# Mutating a minibinder against interleukin-33

The target was rodent interleukin-33.

Target sequence: DKMTHFKNSLSKELFMVTKSCASLSTYNNQHVRFIWEDGNYVTNVEDQPKDQEKDKVLLRYYESPYPSSESGDGVDGKMLMVNLSPTKDRDILLHANNKAQSVELQKCKTPLPDQAFFVLHKESSDFVSFECKSNRGMYIGVKDNQLALVEGKNQTSDNIMFKLSLM

Starting binder sequence: NKELEYKYSKISAIYFLMSISAGNIEEAFEKYKNGDKDALQDLKDSVENLEDIVGKGDKLLKEFKKLIEEAKQ

Predicted complex (target, then binder):
């Protein structure tokens, strides 16, 4: 609660820095889509059709005013967090489901739960990773052509590596 | 000085985004060099995006410098 007092309203809420639209692809250049199916959004990882526009996702970037002592994430200057949404449905956010080891697009109400936040790490000049805020050590990865949660224990798996192409 | 630390954190986040945007430019330019006919539009879009991020960074740096001068008093 001491963090809630250092700058009044800022210490009680995560501060949104900016937002952007971006295309999201895997380390092996498959494209991540948020697809509307039968009344729900689902995630899909597929080869990109050459004559189709890349789907984009909306990222909202939030900062943590103080770096977590538990972080150890290597991001210079601290923890940058994101929500991910379909560009056409800004109230739908990707949520971690740690019991199912899945990520699910759901409508969320305020205040946003920790499950809707992912710590954004720059892993190299080309790649980023998304670590669950609600369960540090678990990362967004790919399983069965969908996004899923996987362990990033020693960061040796390319499965958690994504390319983020900002527009 | 907590306000100084907060502004530093915002600047750090914007720098992170600049580095991603610079990577996007590099990729688009490489495609252009390899003859991809759509790459010039991609390059233009990437440069405009970096321009926007840089503008936000400029504002934050001006505010940061002002806070530094106030802290020296």
């Amino acid at each position: 609660d001491k963090m809630t007092h250092f700058k009044n309203s800022l210490s009680k809420e995560l501060f949104m820095v900016t937002k952007s639209c971006a295309s999201l692809s895997t380390y092996n250049n498959q494209h991540v889509r948020f697809i509307w199916e039968d009344g729900n959004y689902v995630t899909n990882v597929e080869d990109q059709p050459k004559d189709q526009e890349k789907d984009k996702v909306l990222l909202r970037y939030y900062e943590s005013p103080y770096p977590s002592s538990e972080s150890g994430d290597g991001v210079d200057g601290k923890m940058l967090m994101v929500n991910l949404s379909p560009t056409k449905d800004r109230d739908i956010l990707l949520h971690a489901n740690n019991k199912a080891q899945s990520v699910e697009l759901q409508k969320c109400k305020t205040p946003l739960p920790d499950q809707a936040f992912f710590v954004l790490h720059k892993e190299s000049s080309d790649f980023v990773s998304f670590e669950c805020k609600s369960n540090r050590g678990m990362y967004i990865g790919v399983k069965d052509n969908q996004l899923a949660l996987v362990e990033g224990k020693n960061q040796t798996s390319d499965n958690i590596m994504f390319k983020l192409s900002l527009m | 000085n907590k306000e100084l630390e907060y502004k530093y954190s915002k600047i750090s986040a914007i720098y992170f985004l600049m580095s991603i945007s610079a990577g996007n430019i590099e990729e688009a330019f490489e495609k252009y060099k390899n003859g991809d006919k759509d790459a010039l539009q991609d390059l233009k879009d990437s440069v405009e995006n970096l321009e926007d991020i840089v503008g936000k960074g400029d504002k934050l740096l001006k505010e940061f410098k002002k806070l530094i001068e106030e802290a020296k008093q």

All structures and binding changes described here were predicted computationally, and none was measured in the laboratory.

## The binder's Phe16 and the periphery

Round 1 combined E3R and F16M in helix 1 of the binder. Glu3 had no stable target contact, while Phe16 lay against the target's Leu80, Leu120 and Lys122. The pair was predicted to be tolerated, with no clear gain, so the starting design remained the baseline, the best design so far. Arg3 stayed clear of the target. Met16 kept the same partners and added His121, and the binder's Tyr8 settled against Lys78. A flexible hydrophobic chain could apparently stand in for the ring.

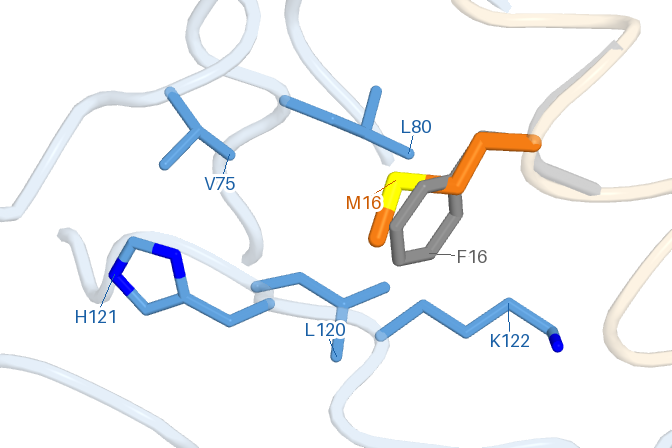
F16M near target Leu80, Leu120, His121 and Lys122, with the old side chain in gray, the new one in orange and target residues in blue. Only one of the repeated predictions is pictured each time, with dashes for its possible hydrogen bonds; the text goes by what most predictions agree on, which may be fewer bonds.

Round 2 made K56S in helix 2, where the lysine only grazed the target's Thr18. Predicted binding was essentially unchanged, and the baseline stood. Ser56 made no lasting contact, suggesting that the lysine had contributed little.

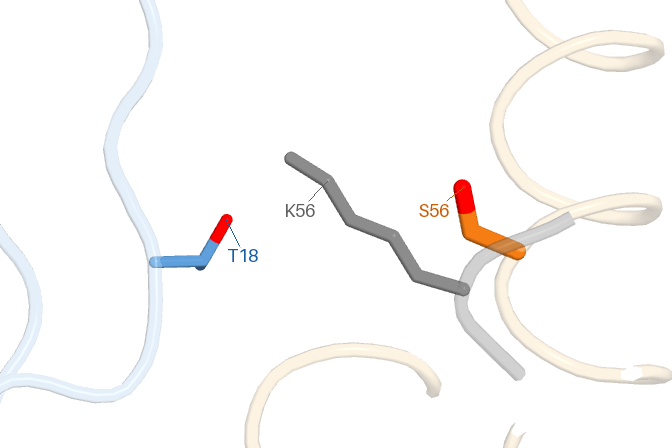
K56S near target Thr18.

## Along helix 1

Round 3 introduced N24W. Asn24, in helix 1, hydrogen-bonded to the backbone of the target's Leu164 and Leu166 and rested against Ser165. The mutation was predicted to be damaging and was discarded. The variant could not be placed reliably on the target. An asparagine amide can both donate and accept hydrogen bonds along a strand, an arrangement that a bulky indole probably could not reproduce.

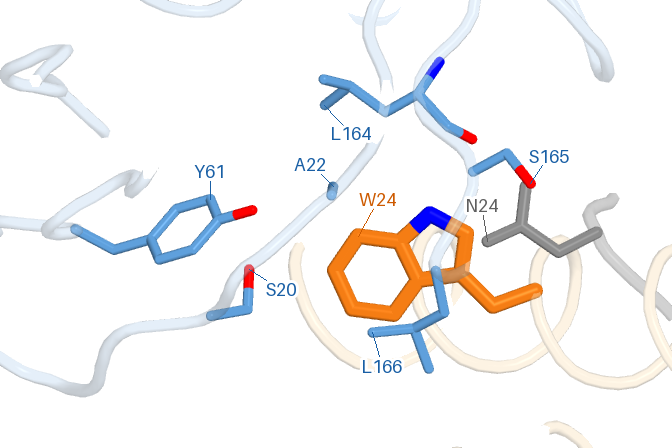
N24W among target Tyr61, Leu164, Ser165 and Leu166.

Round 4 paired S9R with N24L. The binder's Ser9 brushed the target's Glu63 and Lys78, and Asn24 held the backbone at Leu164 and Leu166. This variant came out behind in the prediction and was dropped, with its binding mode unresolved. Leucine's side chain cannot form hydrogen bonds, which offered a likely explanation, although an effect of Arg9 could not be separated out.

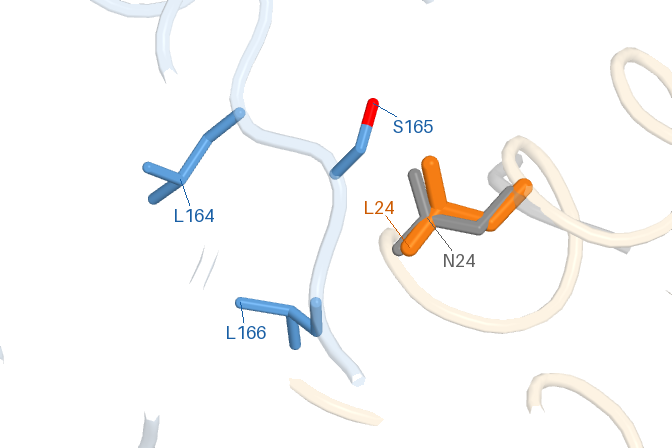
N24L beside target Leu164, Ser165 and Leu166, with the variant overlaid on the baseline pose.

In round 5, L17Q replaced a helix 1 leucine that lay against the target's Tyr61. It was predicted to impair binding severely and was not kept. No dependable model of the complex emerged. Glutamine is similar to leucine in size, so the likely cost was putting a polar amide where a hydrophobic group had covered an aromatic ring.

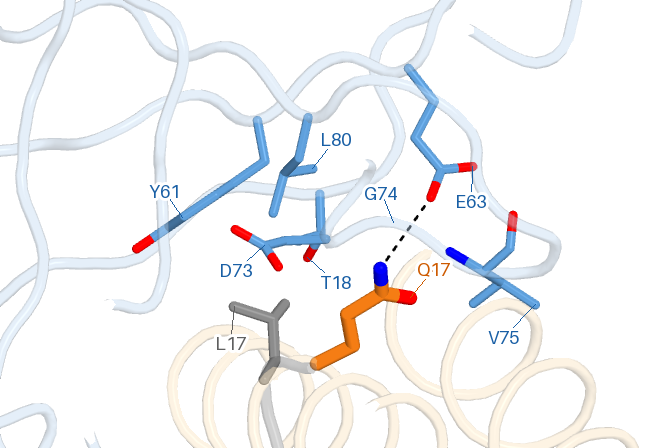
L17Q with target Thr18, Tyr61, Glu63 and Leu80.

Round 6 tested E3T alone, near the binder's N terminus, where Glu3 had no regular partner on the target. The prediction was neutral, leaving the baseline in place. Thr3 also stayed out of the interface, and the binder's Tyr8 again leaned on the target's Lys78. Acidic, basic and uncharged residues all appeared acceptable at position 3.

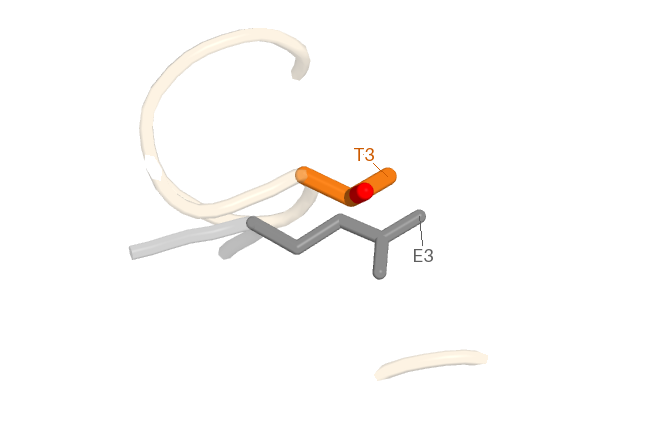
E3T, with the baseline binder overlaid on the new pose and no target residue near enough to draw.

Round 7 made N24I, replacing the amide that bonded to the target backbone on either side of Ser165. The variant came out far behind in the prediction and was rejected. Its position on the target was uncertain. Isoleucine would leave those backbone groups without a side-chain partner, and its branch close to the helix backbone may have made the fit awkward.

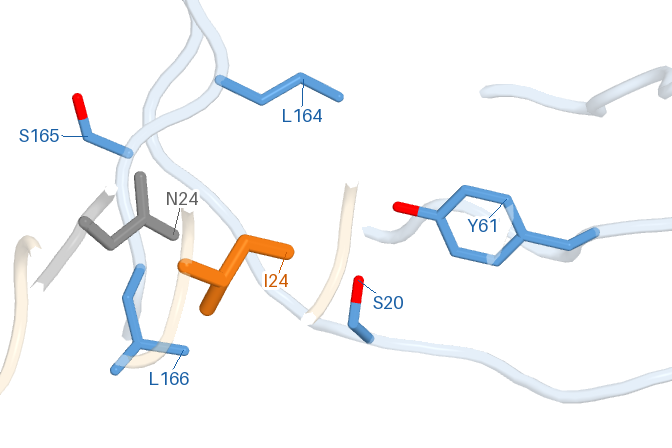
N24I among target Tyr61, Leu164, Ser165 and Leu166.

Round 8 put a smaller residue at the same strand contact with N24V. Valine was predicted to impair binding, though less than isoleucine, and the baseline retained Asn24. Again, no trustworthy pose was obtained. Setbacks with both small and large hydrophobic residues pointed to lost hydrogen bonding more than to size.

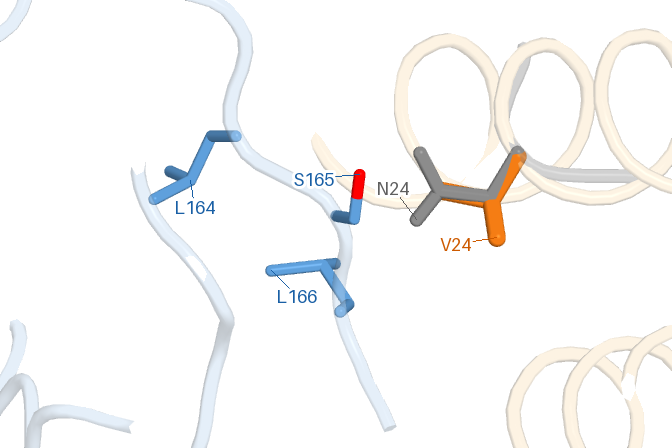
N24V beside target Leu164, Ser165 and Leu166, with the variant overlaid on the baseline pose.

Round 9 combined F16W and S19D. The binder's Phe16 covered the target's Leu80, Leu120 and Lys122, and Ser19 also touched Lys122. Together the mutations were predicted to be damaging, and neither was retained. The complex was too uncertain to yield contacts. Tryptophan may have overfilled a site that accepted phenylalanine and methionine, or aspartate may have been poorly accommodated despite the nearby lysine.

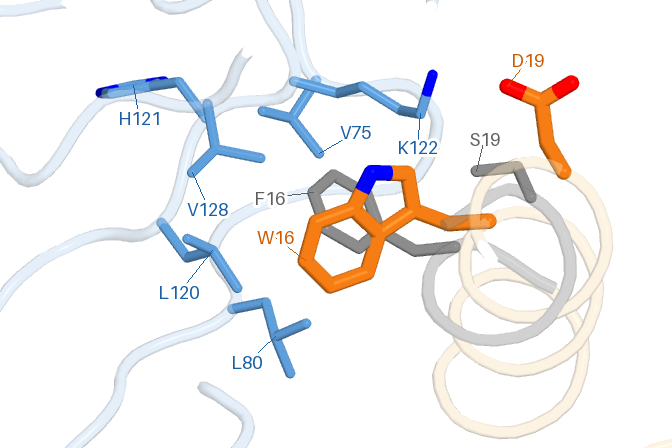
F16W and S19D near target Leu80, Leu120, Lys122 and Val128, with the variant overlaid on the baseline pose.

## Around the target's Leu166

Round 10 shortened a helix 2 residue with I53V. Ile53 had only marginal contact with the target's Leu166. The variant fell behind the baseline in the prediction and was set aside, without a reliable pose. So light a contact did not explain the result, though the missing carbon might have mattered to packing within the binder.

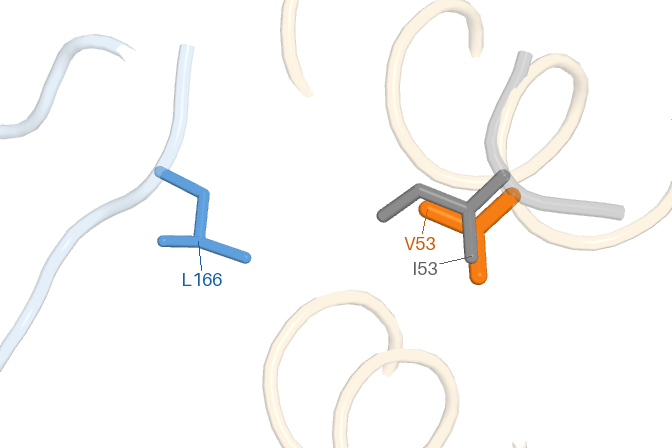
I53V near target Leu166, with the variant overlaid on the baseline pose.

Round 11 brought K2R together with N24D. The binder's Lys2 had no consistent target contact, whereas Asn24 bonded to the backbone of Leu164 and Leu166. The combination was predicted to be tolerated but did not displace the baseline. Arg2 remained unengaged. Asp24 kept a bond to the Leu166 backbone, gained one to Ser165 and touched Met167, but lost the bond to Leu164.

The binder also shifted. Its Phe16 reached the target's Tyr61, Val128 and Leu164, while Ser19 left Lys122 and Asn49 lost its packing against Leu166 and Met167. Aspartate probably sufficed because, unlike the hydrophobic replacements, it retained asparagine's shape and could accept hydrogen bonds.

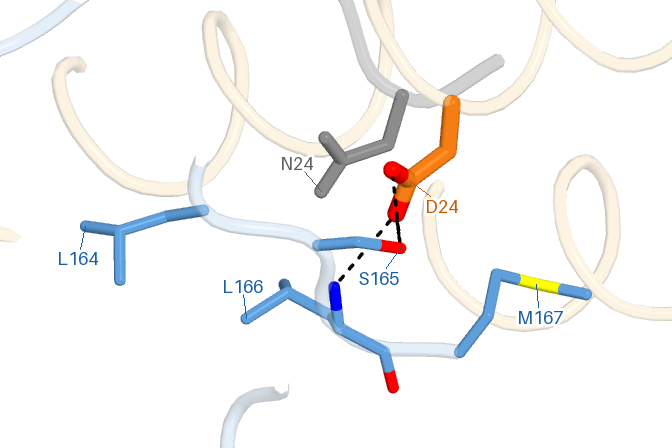
N24D beside target Leu164, Ser165, Leu166 and Met167.

## Helix 1 near the target's Phe15 and Glu63

Round 12 introduced Y6P, where the binder's tyrosine lay against the target's Phe15. Proline was predicted to impair binding and was not carried forward. The variant had no well-defined placement. The mutation removed an aromatic contact and the backbone NH used in helical hydrogen bonding, and either loss could have been responsible.

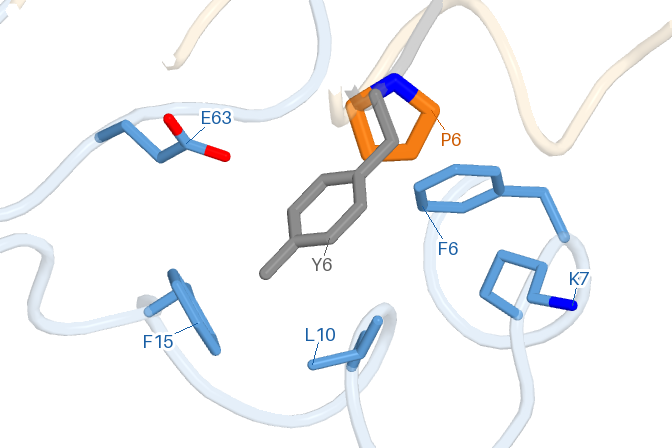
Y6P near target Phe15 and Glu63, with the variant overlaid on the baseline pose.

In round 13, Y8H altered a binder residue that skimmed the target's Asp76 and Lys78. The variant came out level in the prediction, so Tyr8 stayed. His8 had no persistent target contact, consistent with a peripheral role for this position.

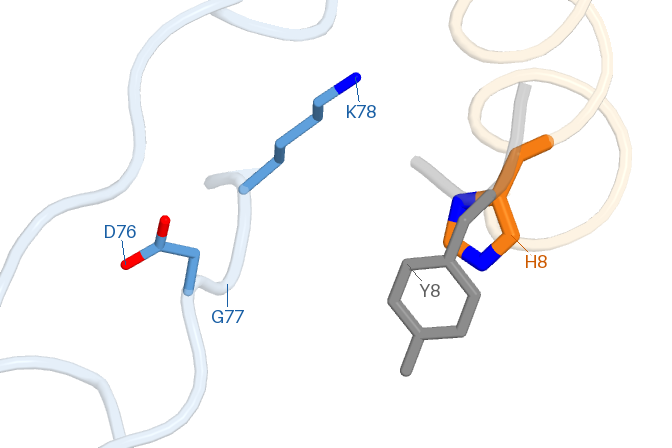
Y8H near target Asp76, Gly77 and Lys78.

Round 14 combined Y6F and S9M. The binder's Tyr6 rested on the target's Phe15, and Ser9 scarcely reached Glu63 and Lys78. The pair was predicted to improve binding and became the new baseline. Phe6 preserved the aromatic contact, while Met9 extended across Phe15, Glu63 and Pro65. A long, uncharged side chain plausibly filled space that serine had left open, but neither mutation was tested alone.

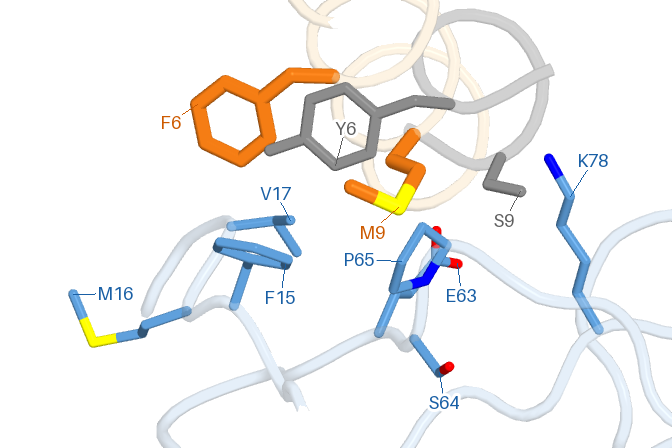
Y6F and S9M with target Phe15, Val17, Glu63 and Pro65.

Round 15 added S12R and E27D to that baseline. The binder's Ser12 made slight contact with the target's Glu63, and Glu27, farther along the helix, formed a salt bridge with Lys163. This variant came out ahead in the prediction, and both mutations were carried forward. Arg12 formed salt bridges with Glu63 and Asp76, hydrogen-bonded to the Val75 backbone and lay against Val75 and Lys78. Asp27 maintained the bridge to Lys163. Arginine's reach and charge suited the acidic surroundings, although the shorter acid at position 27 may also have contributed.

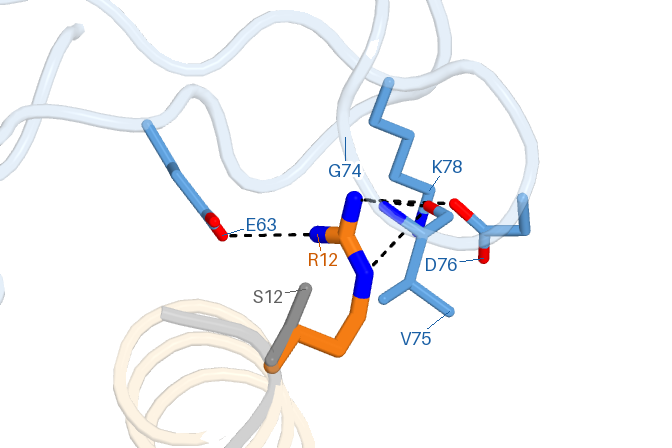
S12R among target Glu63, Val75, Asp76 and Lys78.

Round 16 tested K2E with A13I. In the baseline, the binder's Lys2 lightly touched the target's Tyr66, and Ala13 sat against Val17. The prediction marked the pair as damaging, and both were discarded. Glu2 had no steady contact. Ile13 touched Thr18, Tyr61 and Leu80 as well as Val17, while the binder's Met9 lost a contact with Ser64. The added contacts did not account for the decline. Isoleucine may have crowded a close fit, but the charge reversal at position 2 could not be excluded.

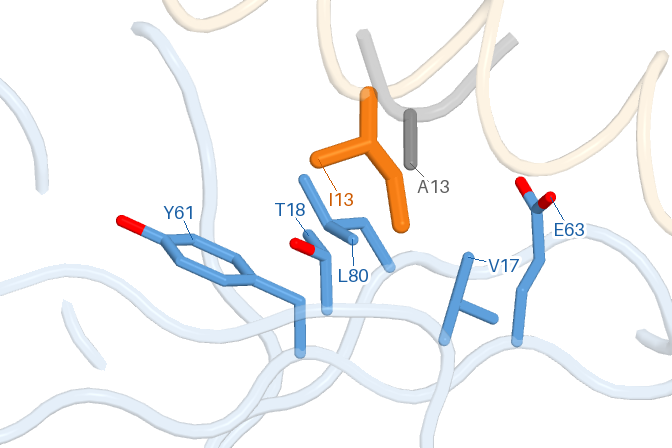
A13I among target Val17, Thr18, Tyr61, Glu63 and Leu80.

## Helix 2 and the target's C terminus

Round 17 made N49V. The binder's Asn49 lay against the target's Leu166 and Met167 and hydrogen-bonded to the Met167 backbone. The mutation was predicted to be advantageous and was adopted. Val49 gave up the hydrogen bond but stayed against both residues. Matching their hydrophobic side chains was probably worth more than a polar bond to the end of the chain.

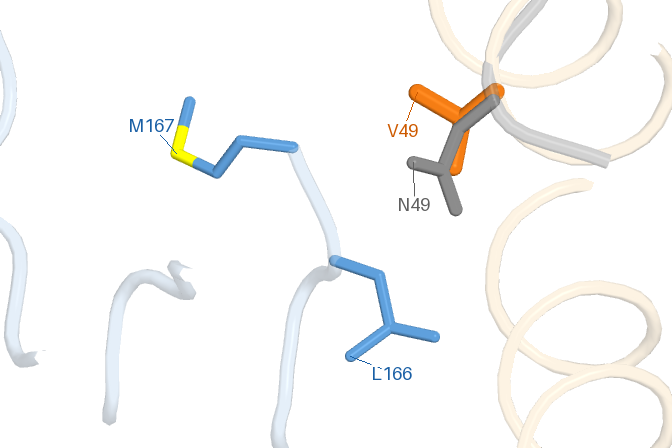
N49V beside target Leu166 and Met167.

## The resulting complex

The best design carried Y6F, S9M, S12R, E27D and N49V. It came out far ahead of the starting design in the prediction, with a confidently modelled interface.

Final binder sequence: NKELEFKYMKIRAIYFLMSISAGNIEDAFEKYKNGDKDALQDLKDSVEVLEDIVGKGDKLLKEFKKLIEEAKQ

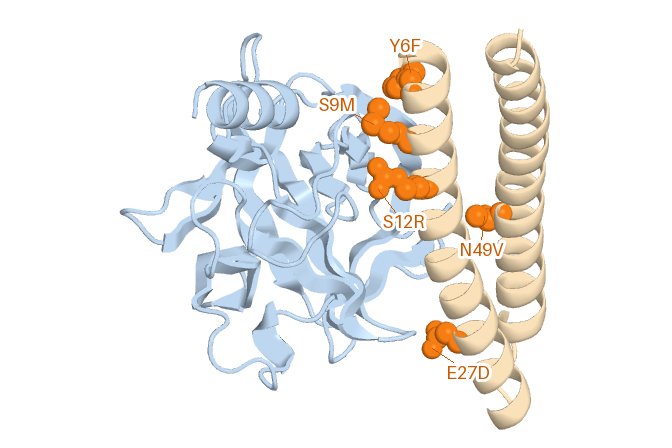
The final complex, with the target in pale blue, the binder in pale orange and side chains that differ from the start as orange spheres.

## What the target favored

The predictions favored a helix presenting hydrophobic side chains to the target's strands. The binder's Phe6 met Phe15, Met9 spanned Phe15, Val17, Glu63 and Pro65, and a small Ala13 sat against Val17. Phenylalanine or methionine at position 16 covered Leu80, Leu120 and Lys122, while Leu17 lay against Tyr61 and Leu166. Ile20, which was never varied, touched Lys122 and Leu166. From helix 2, Val49 was preferred to asparagine against Leu166 and Met167.

Polar groups were favored at specific sites. Binder position 24 needed a short hydrogen-bonding side chain for the target's Leu164 to Leu166 segment, supplied by asparagine or, in a shifted pose, aspartate. An acid at position 27 paired with Lys163. Arg12 belonged to a favorable pair of mutations, but its partners were uncertain: in the final model it bonded to the Gly77 backbone, without the earlier salt bridges.

The predictions argued against hydrophobic residues at binder position 24, glutamine at 17, proline at 6 and shortening Ile53 to valine. Enlarging Ala13 or going to tryptophan at 16 was also suspect, though each was tested only alongside another mutation. The mutations tried at peripheral positions 3, 8 and 56 offered no predicted gain.